# Mutating a helical minibinder against a Selenomonas DUF739 protein

The target was a DUF739 family protein from Selenomonas, possibly a single domain of it, and the binder was a 68-residue minibinder.

Target sequence: MKLVSFSYDKLRGKIREVFGTQDRFAEALGMSKSTLSQKLNNSSEFTQQEMMDSMRLLKQSLTQLDEYFFTPEVRKTE

Starting binder: MKKIKEEMRKIRKELKKIDQKIKKIIYELVEDNGENLSEKELDVMFSLARIRFMLRVADELLERLINQ

Here is the predicted structure of the unmutated complex.
Amino acid sequence: MKLVSFSYDKLRGKIREVFGTQDRFAEALGMSKSTLSQKLNNSSEFTQQEMMDSMRLLKQSLTQLDEYFFTPEVRKTE
Amino acid sequence: MKKIKEEMRKIRKELKKIDQKIKKIIYELVEDNGENLSEKELDVMFSLARIRFMLRVADELLERLINQ
Repeated sequence: MKLVSFSYDKLRGKIREVFGTQDRFAEALGMSKSTLSQKLNNSSEFTQQEMMDSMRLLKQSLTQLDEYFFTPEVRKTE
Repeated sequence: MKKIKEEMRKIRKELKKIDQKIKKIIYELVEDNGENLSEKELDVMFSLARIRFMLRVADELLERLINQ
């Protein structure tokens, strides 16, 4: 099990602001709803192209890419 | 433990300085190329972003140790 994962909180907030729903964002990326859900839940990683496409679709400068895709979240233990 | 926690605080300050230097490098890379980065430049940008991720994890873990 991974000790640390990615936080996508900023990405989720921006998706809601620009697209309204994650489903609409998935459609814009050319990605299934299921695939996007897996990535946002750290079950798979975004590819570099998917990150670049996300920044373009969300109209965000690449200077912000690390805040969207490389923010740490330390795993809770239960 | 007081001395060890003080050393950890010093390390946190240095990690933040390194992180800010890397942030500046990413900013310059993007600005110098008008966000039209070559494949090599993209690889550098993503590698630096991943390094920043690791630095921030290290900083967060130190914070937790200090606050025990």

The target site combined a helical face (including Gln48, Met52 and Leu62 through Glu67), the loop residues Phe70 and Thr71, and strands carrying Val4, Phe6, Pro72 and Val74. The binder met it mainly with its second helix. All structures and binding outcomes here were computed, not measured.

Each trial mutated the running best binder, initially the starting design, and was compared with it.

## Trial 1: Arg50Tyr + Phe53Ile

In the binder's second helix, Arg50 rested on target Phe70, while Phe53 covered target Val4, Phe6, Phe70, Thr71 and Pro72. Predicted binding was greatly reduced. Tyr50 made no lasting contact, and Ile53 reached only Phe6 and Phe70, suggesting that it was too small for this broad patch.

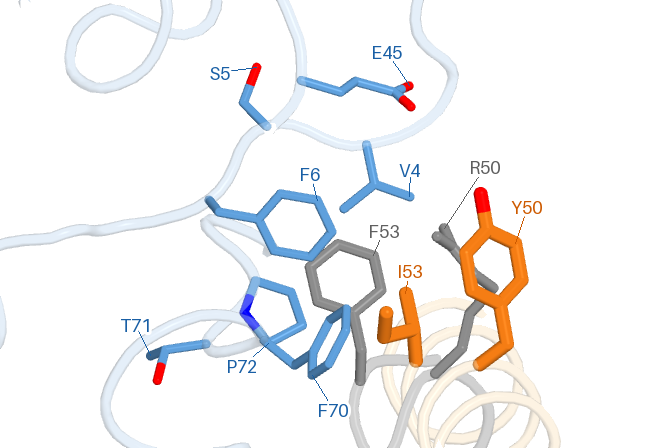
Arg50Tyr and Phe53Ile near Phe6, Phe70 and Pro72, with old side chains gray, new ones orange and target residues blue. Only one of the repeated predictions is pictured each time, with dashes for its possible hydrogen bonds; the text follows the consensus of the predictions, so the two can differ.

## Trial 2: Phe46Leu + Phe53Gly

Binder Phe46, also in the second helix, lay against target Gln48, Met51, Met52, Leu65 and Phe70; Phe53 covered the neighboring patch. The pair sharply reduced predicted binding. Leu46 kept only Gln48 and Leu65, and Gly53 hardly reached the target. Lost nonpolar packing, and perhaps glycine's poor helix propensity, could explain this.

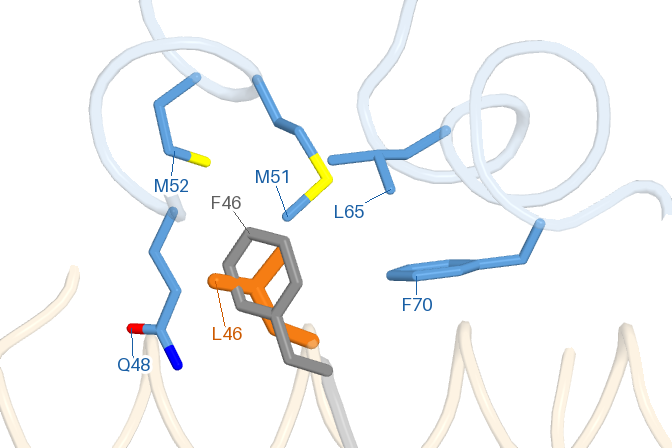
Phe46Leu beside target Gln48, Met52, Leu65 and Phe70.

## Trial 3: Val30Thr + Arg56His

Val30, in the binder's first helix, touched target Leu62 and Thr63. Arg56, in the second, hydrogen-bonded to the target's Phe70 backbone and leaned on Pro72. Predicted binding was greatly reduced, and the binder could not be placed reliably. Threonine adds polarity and histidine lacks arginine's reach, so either might have contributed.

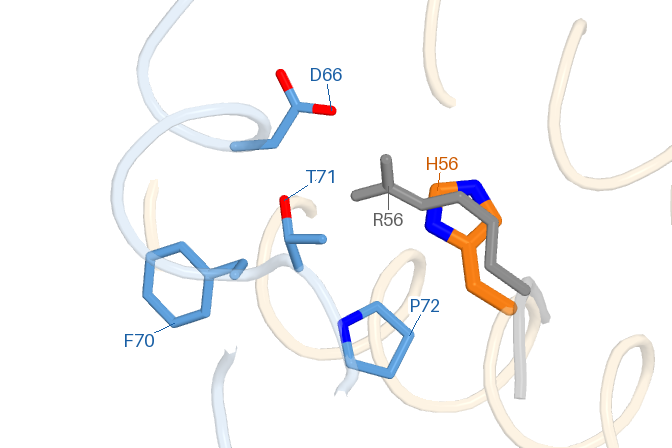
Arg56His near target Asp66, Phe70 and Pro72.

## Trial 4: Phe46Pro + Ala49Glu

Binder Phe46 and Ala49, a helical turn apart, both contacted target Phe70. A steep reduction in predicted binding followed, with no trustworthy complex. Proline probably disrupted the helix, while glutamate would bring negative charge near target Phe70 and Asp66.

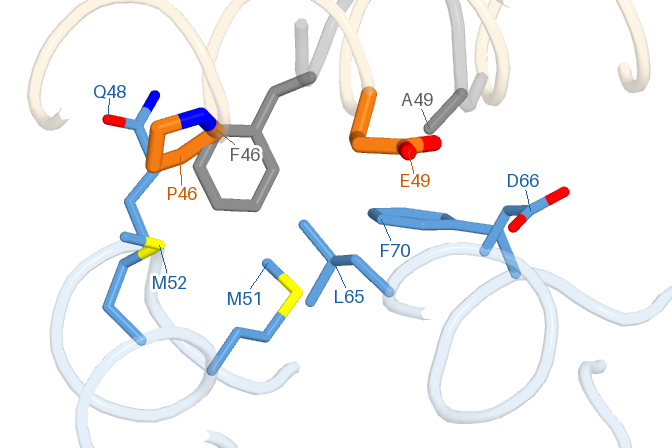
Phe46Pro and Ala49Glu near target Leu65, Asp66 and Phe70.

## Trial 5: Tyr27Met + Phe46His

Tyr27, in the binder's first helix, lay on target Thr63, and Phe46 sat among the target's methionines, Leu65 and Phe70. Predicted binding was much reduced, leaving the binding mode uncertain. Histidine retains a ring but may be too polar for those neighbors.

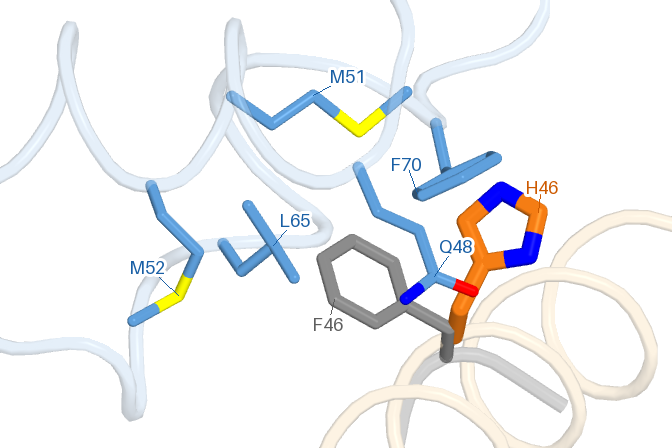
Phe46His beside target Met51, Met52, Leu65 and Phe70.

## Trial 6: Met45Phe + Glu60Gln

In the binder's second helix, Met45 only grazed target Met52, Leu62 and Leu65, and Glu60 touched target Val74. Predicted binding was improved, and this became the running best. Phe45 settled against both leucines, while Gln60 added a hydrogen bond to the Val74 backbone. Binder Tyr27 also gained a hydrogen bond to target Gln64, and binder Arg56 a salt bridge to target Asp66. Fuller nonpolar packing and glutamine's ability to donate hydrogen bonds were both plausible causes.

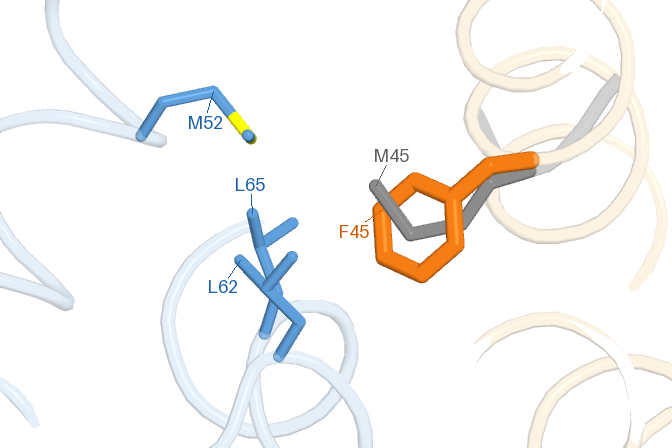
Met45Phe beside target Met52, Leu62 and Leu65.

## Trial 7: Tyr27Gln + Ala49Phe

Binder Tyr27 now engaged target Thr63 and Gln64, and Ala49 touched target Phe70. The mutations reduced predicted binding. Gln27 scarcely reached Thr63. Phe49 spread onto target Leu65 and Asp66, but binder Arg56 lost its backbone hydrogen bond, so the added bulk may have disturbed the fit.

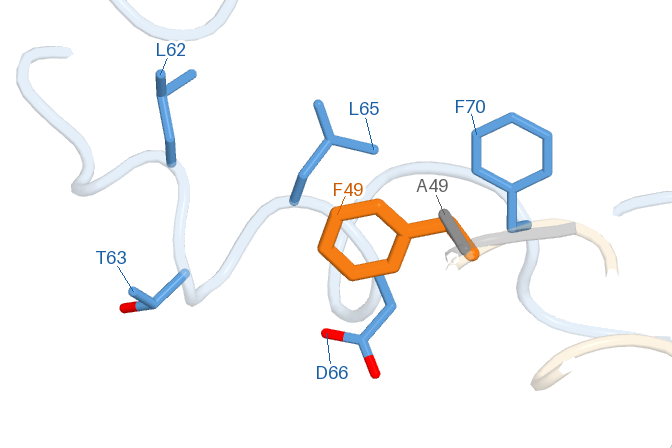
Ala49Phe near target Leu65, Asp66 and Phe70.

## Trial 8: Phe46Gln + Gln60Met

Binder Phe46 occupied the target's helical face, and Gln60 bonded to the target's Val74 backbone. Predicted binding was heavily reduced, with no dependable placement. The likely problem was a double mismatch: a polar amide among nonpolar neighbors, and a methionine unable to replace glutamine's hydrogen bond.

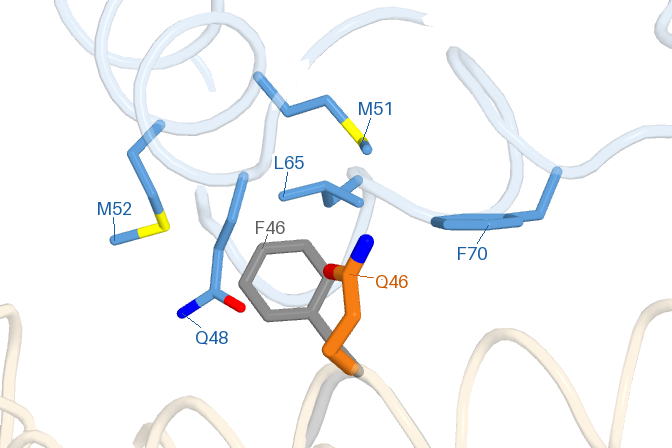
Phe46Gln beside target Met51, Met52, Leu65 and Phe70.

## Trial 9: Arg52Glu + Phe53Tyr

Arg52, in the binder's second helix, formed a salt bridge with target Asp66, and Phe53 spanned the patch around target Phe6 and Pro72. Predicted binding was greatly reduced. Tyr53 kept the same partners, but Glu52 placed like charge beside Asp66, and binder Arg56 lost its bridge there too. Repulsion seemed the likeliest cause.

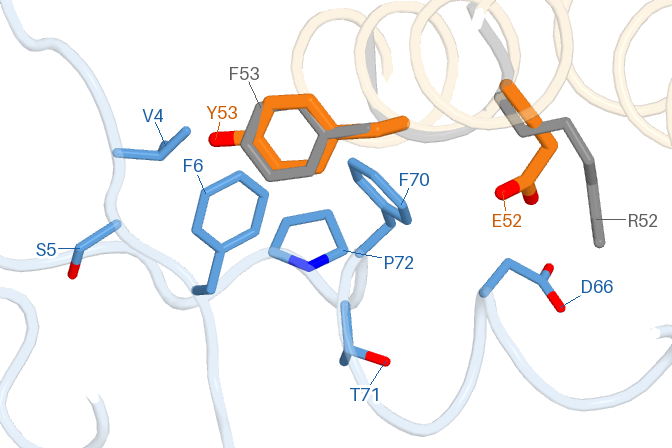
Arg52Glu and Phe53Tyr near target Phe6, Asp66 and Phe70.

## Trial 10: Phe53Val + Val57Met

Binder Phe53 and Val57, a turn apart, shared target Val4 and Pro72. Here predicted binding was reduced. Met57 kept both contacts, but Val53 held only target Phe6 and Phe70. The longer methionine apparently did not make up for the missing ring.

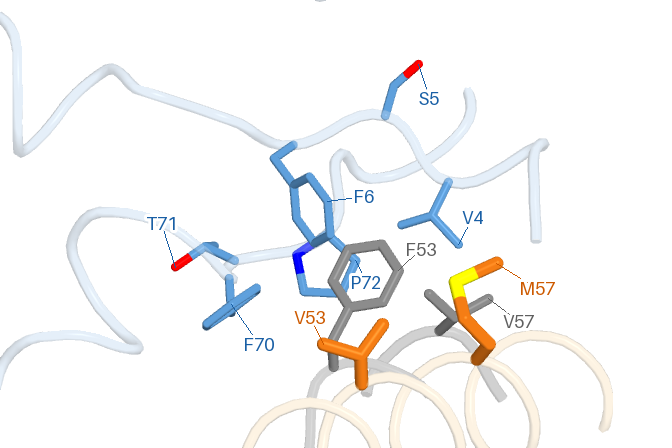
Phe53Val and Val57Met near target Val4, Phe6 and Pro72.

## Trial 11: Leu42Ala + Ala49His

Leu42, early in the binder's second helix, contacted target Met52, and Ala49 faced target Phe70. The result was a large reduction in predicted binding. Ala42 lost Met52, while His49 additionally reached target Leu65 and Asp66. Lost packing, crowding at position 49, or both may have been responsible.

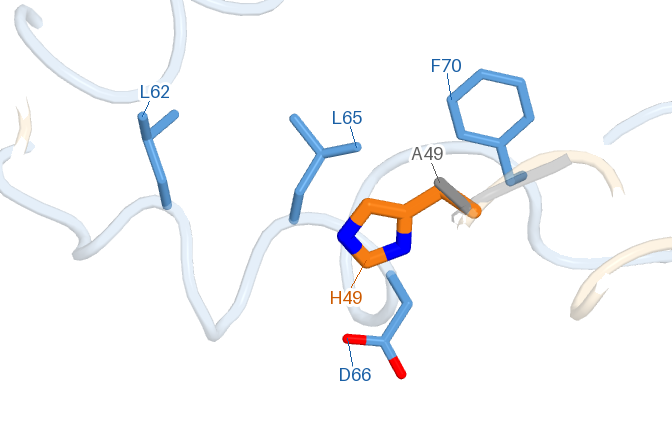
Ala49His near target Leu65, Asp66 and Phe70.

## Trial 12: Arg50Ala + Phe53Tyr

Binder Arg50 and Phe53 both rested on target Phe70. Predicted binding was reduced. Tyr53 preserved its packing and added a hydrogen bond to the target's Ser5 backbone, but Ala50 barely reached Phe70, and binder Val57 and Gln60 lost packing on the target's strands. Those losses presumably outweighed the new bond.

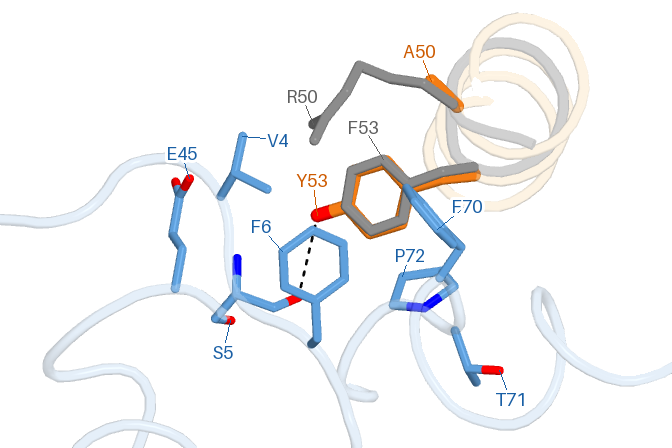
Arg50Ala and Phe53Tyr near target Ser5, Phe6 and Phe70.

## Trial 13: Arg56Met + Val57Ile

Binder Arg56 engaged target Asp66, Pro72 and the Phe70 backbone, while Val57 touched target Val4 and Pro72. These mutations reduced predicted binding. Each new residue kept only Pro72. Methionine offers neither arginine's charge nor its hydrogen-bond donors, which probably contributed.

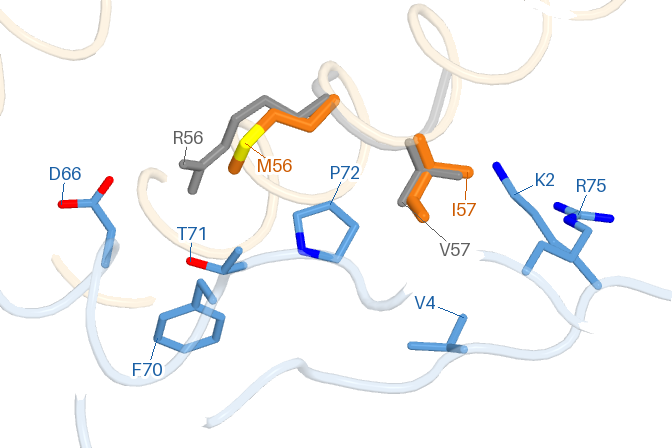
Arg56Met and Val57Ile near target Val4, Asp66, Phe70 and Pro72.

## Trial 14: Arg12Lys + Arg50Trp

Arg12, in the binder's first helix, had no consistent target contact, and Arg50 lay on target Phe70. Predicted binding was improved, and both mutations were carried forward. Lys12 stayed off the interface, whereas Trp50 spanned target Phe6 and Phe70. Its broad ring system was the likelier cause, though it was not tested alone.

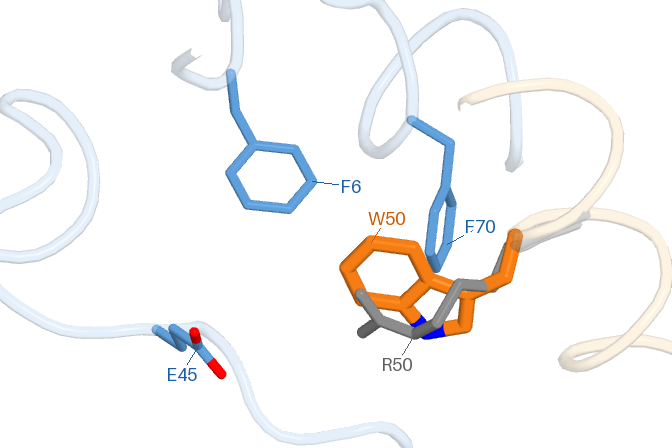
Arg50Trp beside target Phe6 and Phe70.

## Trial 15: Phe45Val + Val57Ala

Binder Phe45 covered target Leu62 and Leu65, and Val57 met target Val4 and Pro72. Shrinking both greatly reduced predicted binding. Val45 only brushed Leu65, Ala57 kept just Pro72, and the binder's loop residue Glu35 lost contact with Leu62. Uncovering the leucines was probably costly.

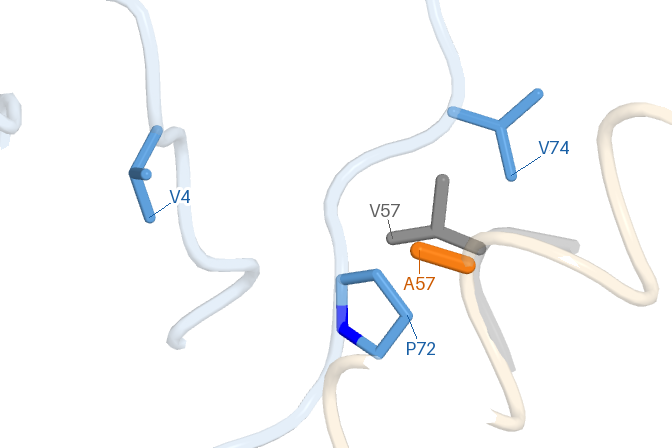
Val57Ala near target Val4, Pro72 and Val74.

## Trial 16: Val57Ala + Arg64Ile

Binder Val57 contacted target Val4 and Pro72, and Arg64, late in the second helix, hydrogen-bonded to the target's Arg75 backbone. Predicted binding was improved, making this the running best. Ala57 kept both partners, and Ile64 and binder Leu61 packed against target Val74. Binder Arg52 and Arg56 gained salt bridges to target Glu67, although Arg56 gave up Asp66. Nonpolar cover for Val74 may have helped. Since Ala57 was acceptable here, trial 15 more likely suffered from Phe45Val.

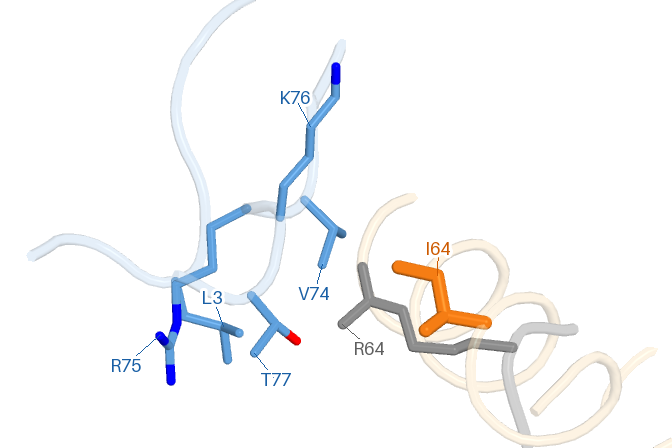
Arg64Ile near target Val74 and Arg75.

## Trial 17: Tyr27Ser + Phe53Val

Binder Tyr27 engaged target Thr63 and Gln64, and Phe53 stretched from target Val4 to Pro72. Predicted binding was sharply reduced. Ser27 hardly met Thr63, and Val53 again held only target Phe6 and Phe70. Both replacements were probably too short to preserve the interface.

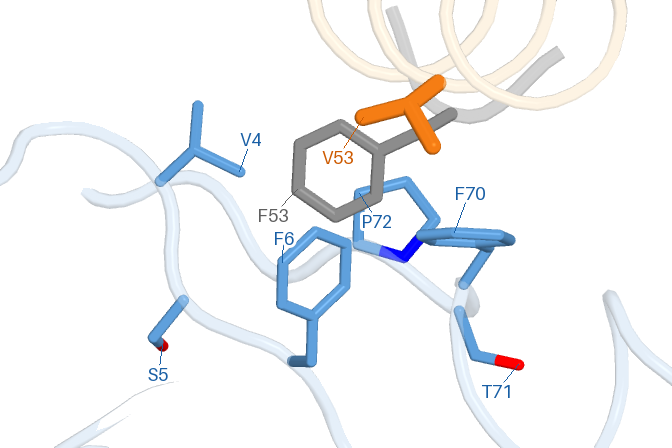
Phe53Val near target Val4, Phe6, Phe70 and Pro72.

## Trial 18: Ala57Phe + Leu61Val

Binder Ala57 touched target Val4 and Pro72, and Leu61 touched target Val74. A large reduction in predicted binding resulted. Phe57 kept only Pro72, and Val61 lost steady contact. The ring may have been too bulky and the valine too short.

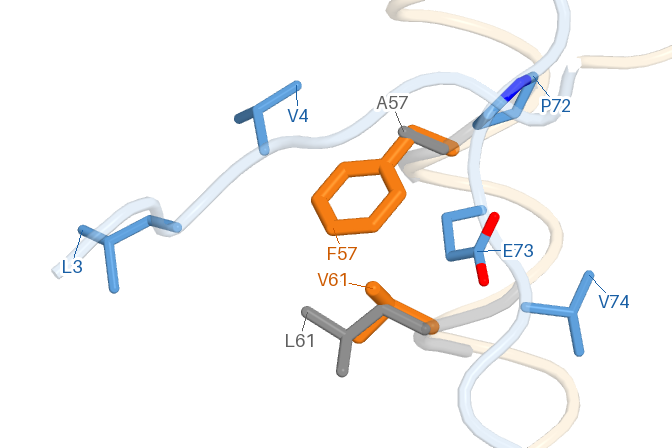
Ala57Phe and Leu61Val near target Val4, Pro72 and Val74.

## The overall best design

The design from trial 16 was best, carrying Arg12Lys + Met45Phe + Arg50Trp + Val57Ala + Glu60Gln + Arg64Ile. Its predicted binding was greatly improved over the start, and its interface was modelled with confidence.

Final binder: MKKIKEEMRKIKKELKKIDQKIKKIIYELVEDNGENLSEKELDVFFSLAWIRFMLRAADQLLEILINQ

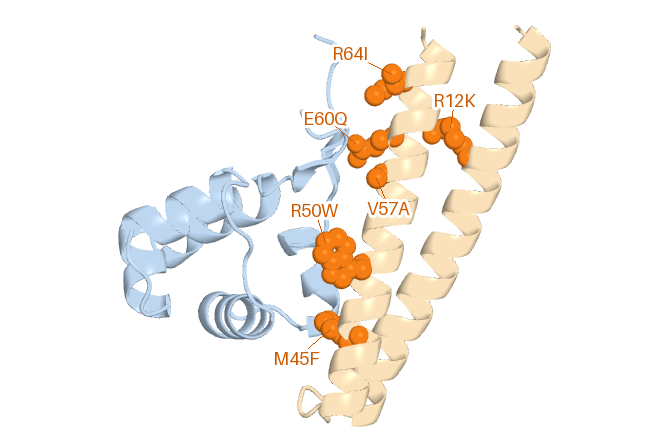
The final complex, with the target pale blue, the binder pale orange and side chains that differ from the start as orange spheres.

## What this target wants

Mutations came in pairs, so preferences at single positions remain inferences. The predictions favored an aromatic core on the binder: Phe45 over target Leu62 and Leu65, Phe46 against Met52, Leu65 and Phe70, Trp50 across Phe6 and Phe70, and Phe53 over the patch from Val4 to Pro72.

Around that core, they favored binder Arg52 and Arg56 facing the target's acidic Asp66 and Glu67, Gln60 bonding to the target backbone, and nonpolar Leu61 and Ile64 on target Val74. Binder Tyr27, Val30 and Leu42 supported the edge along the target's helices, and alanine suited positions 49 and 57.

The predictions disfavored shrinking the binder's aromatic residues, polar residues or proline at 46, negative charge near target Asp66, and bulky side chains at 49 or 57, even where bulk added contacts.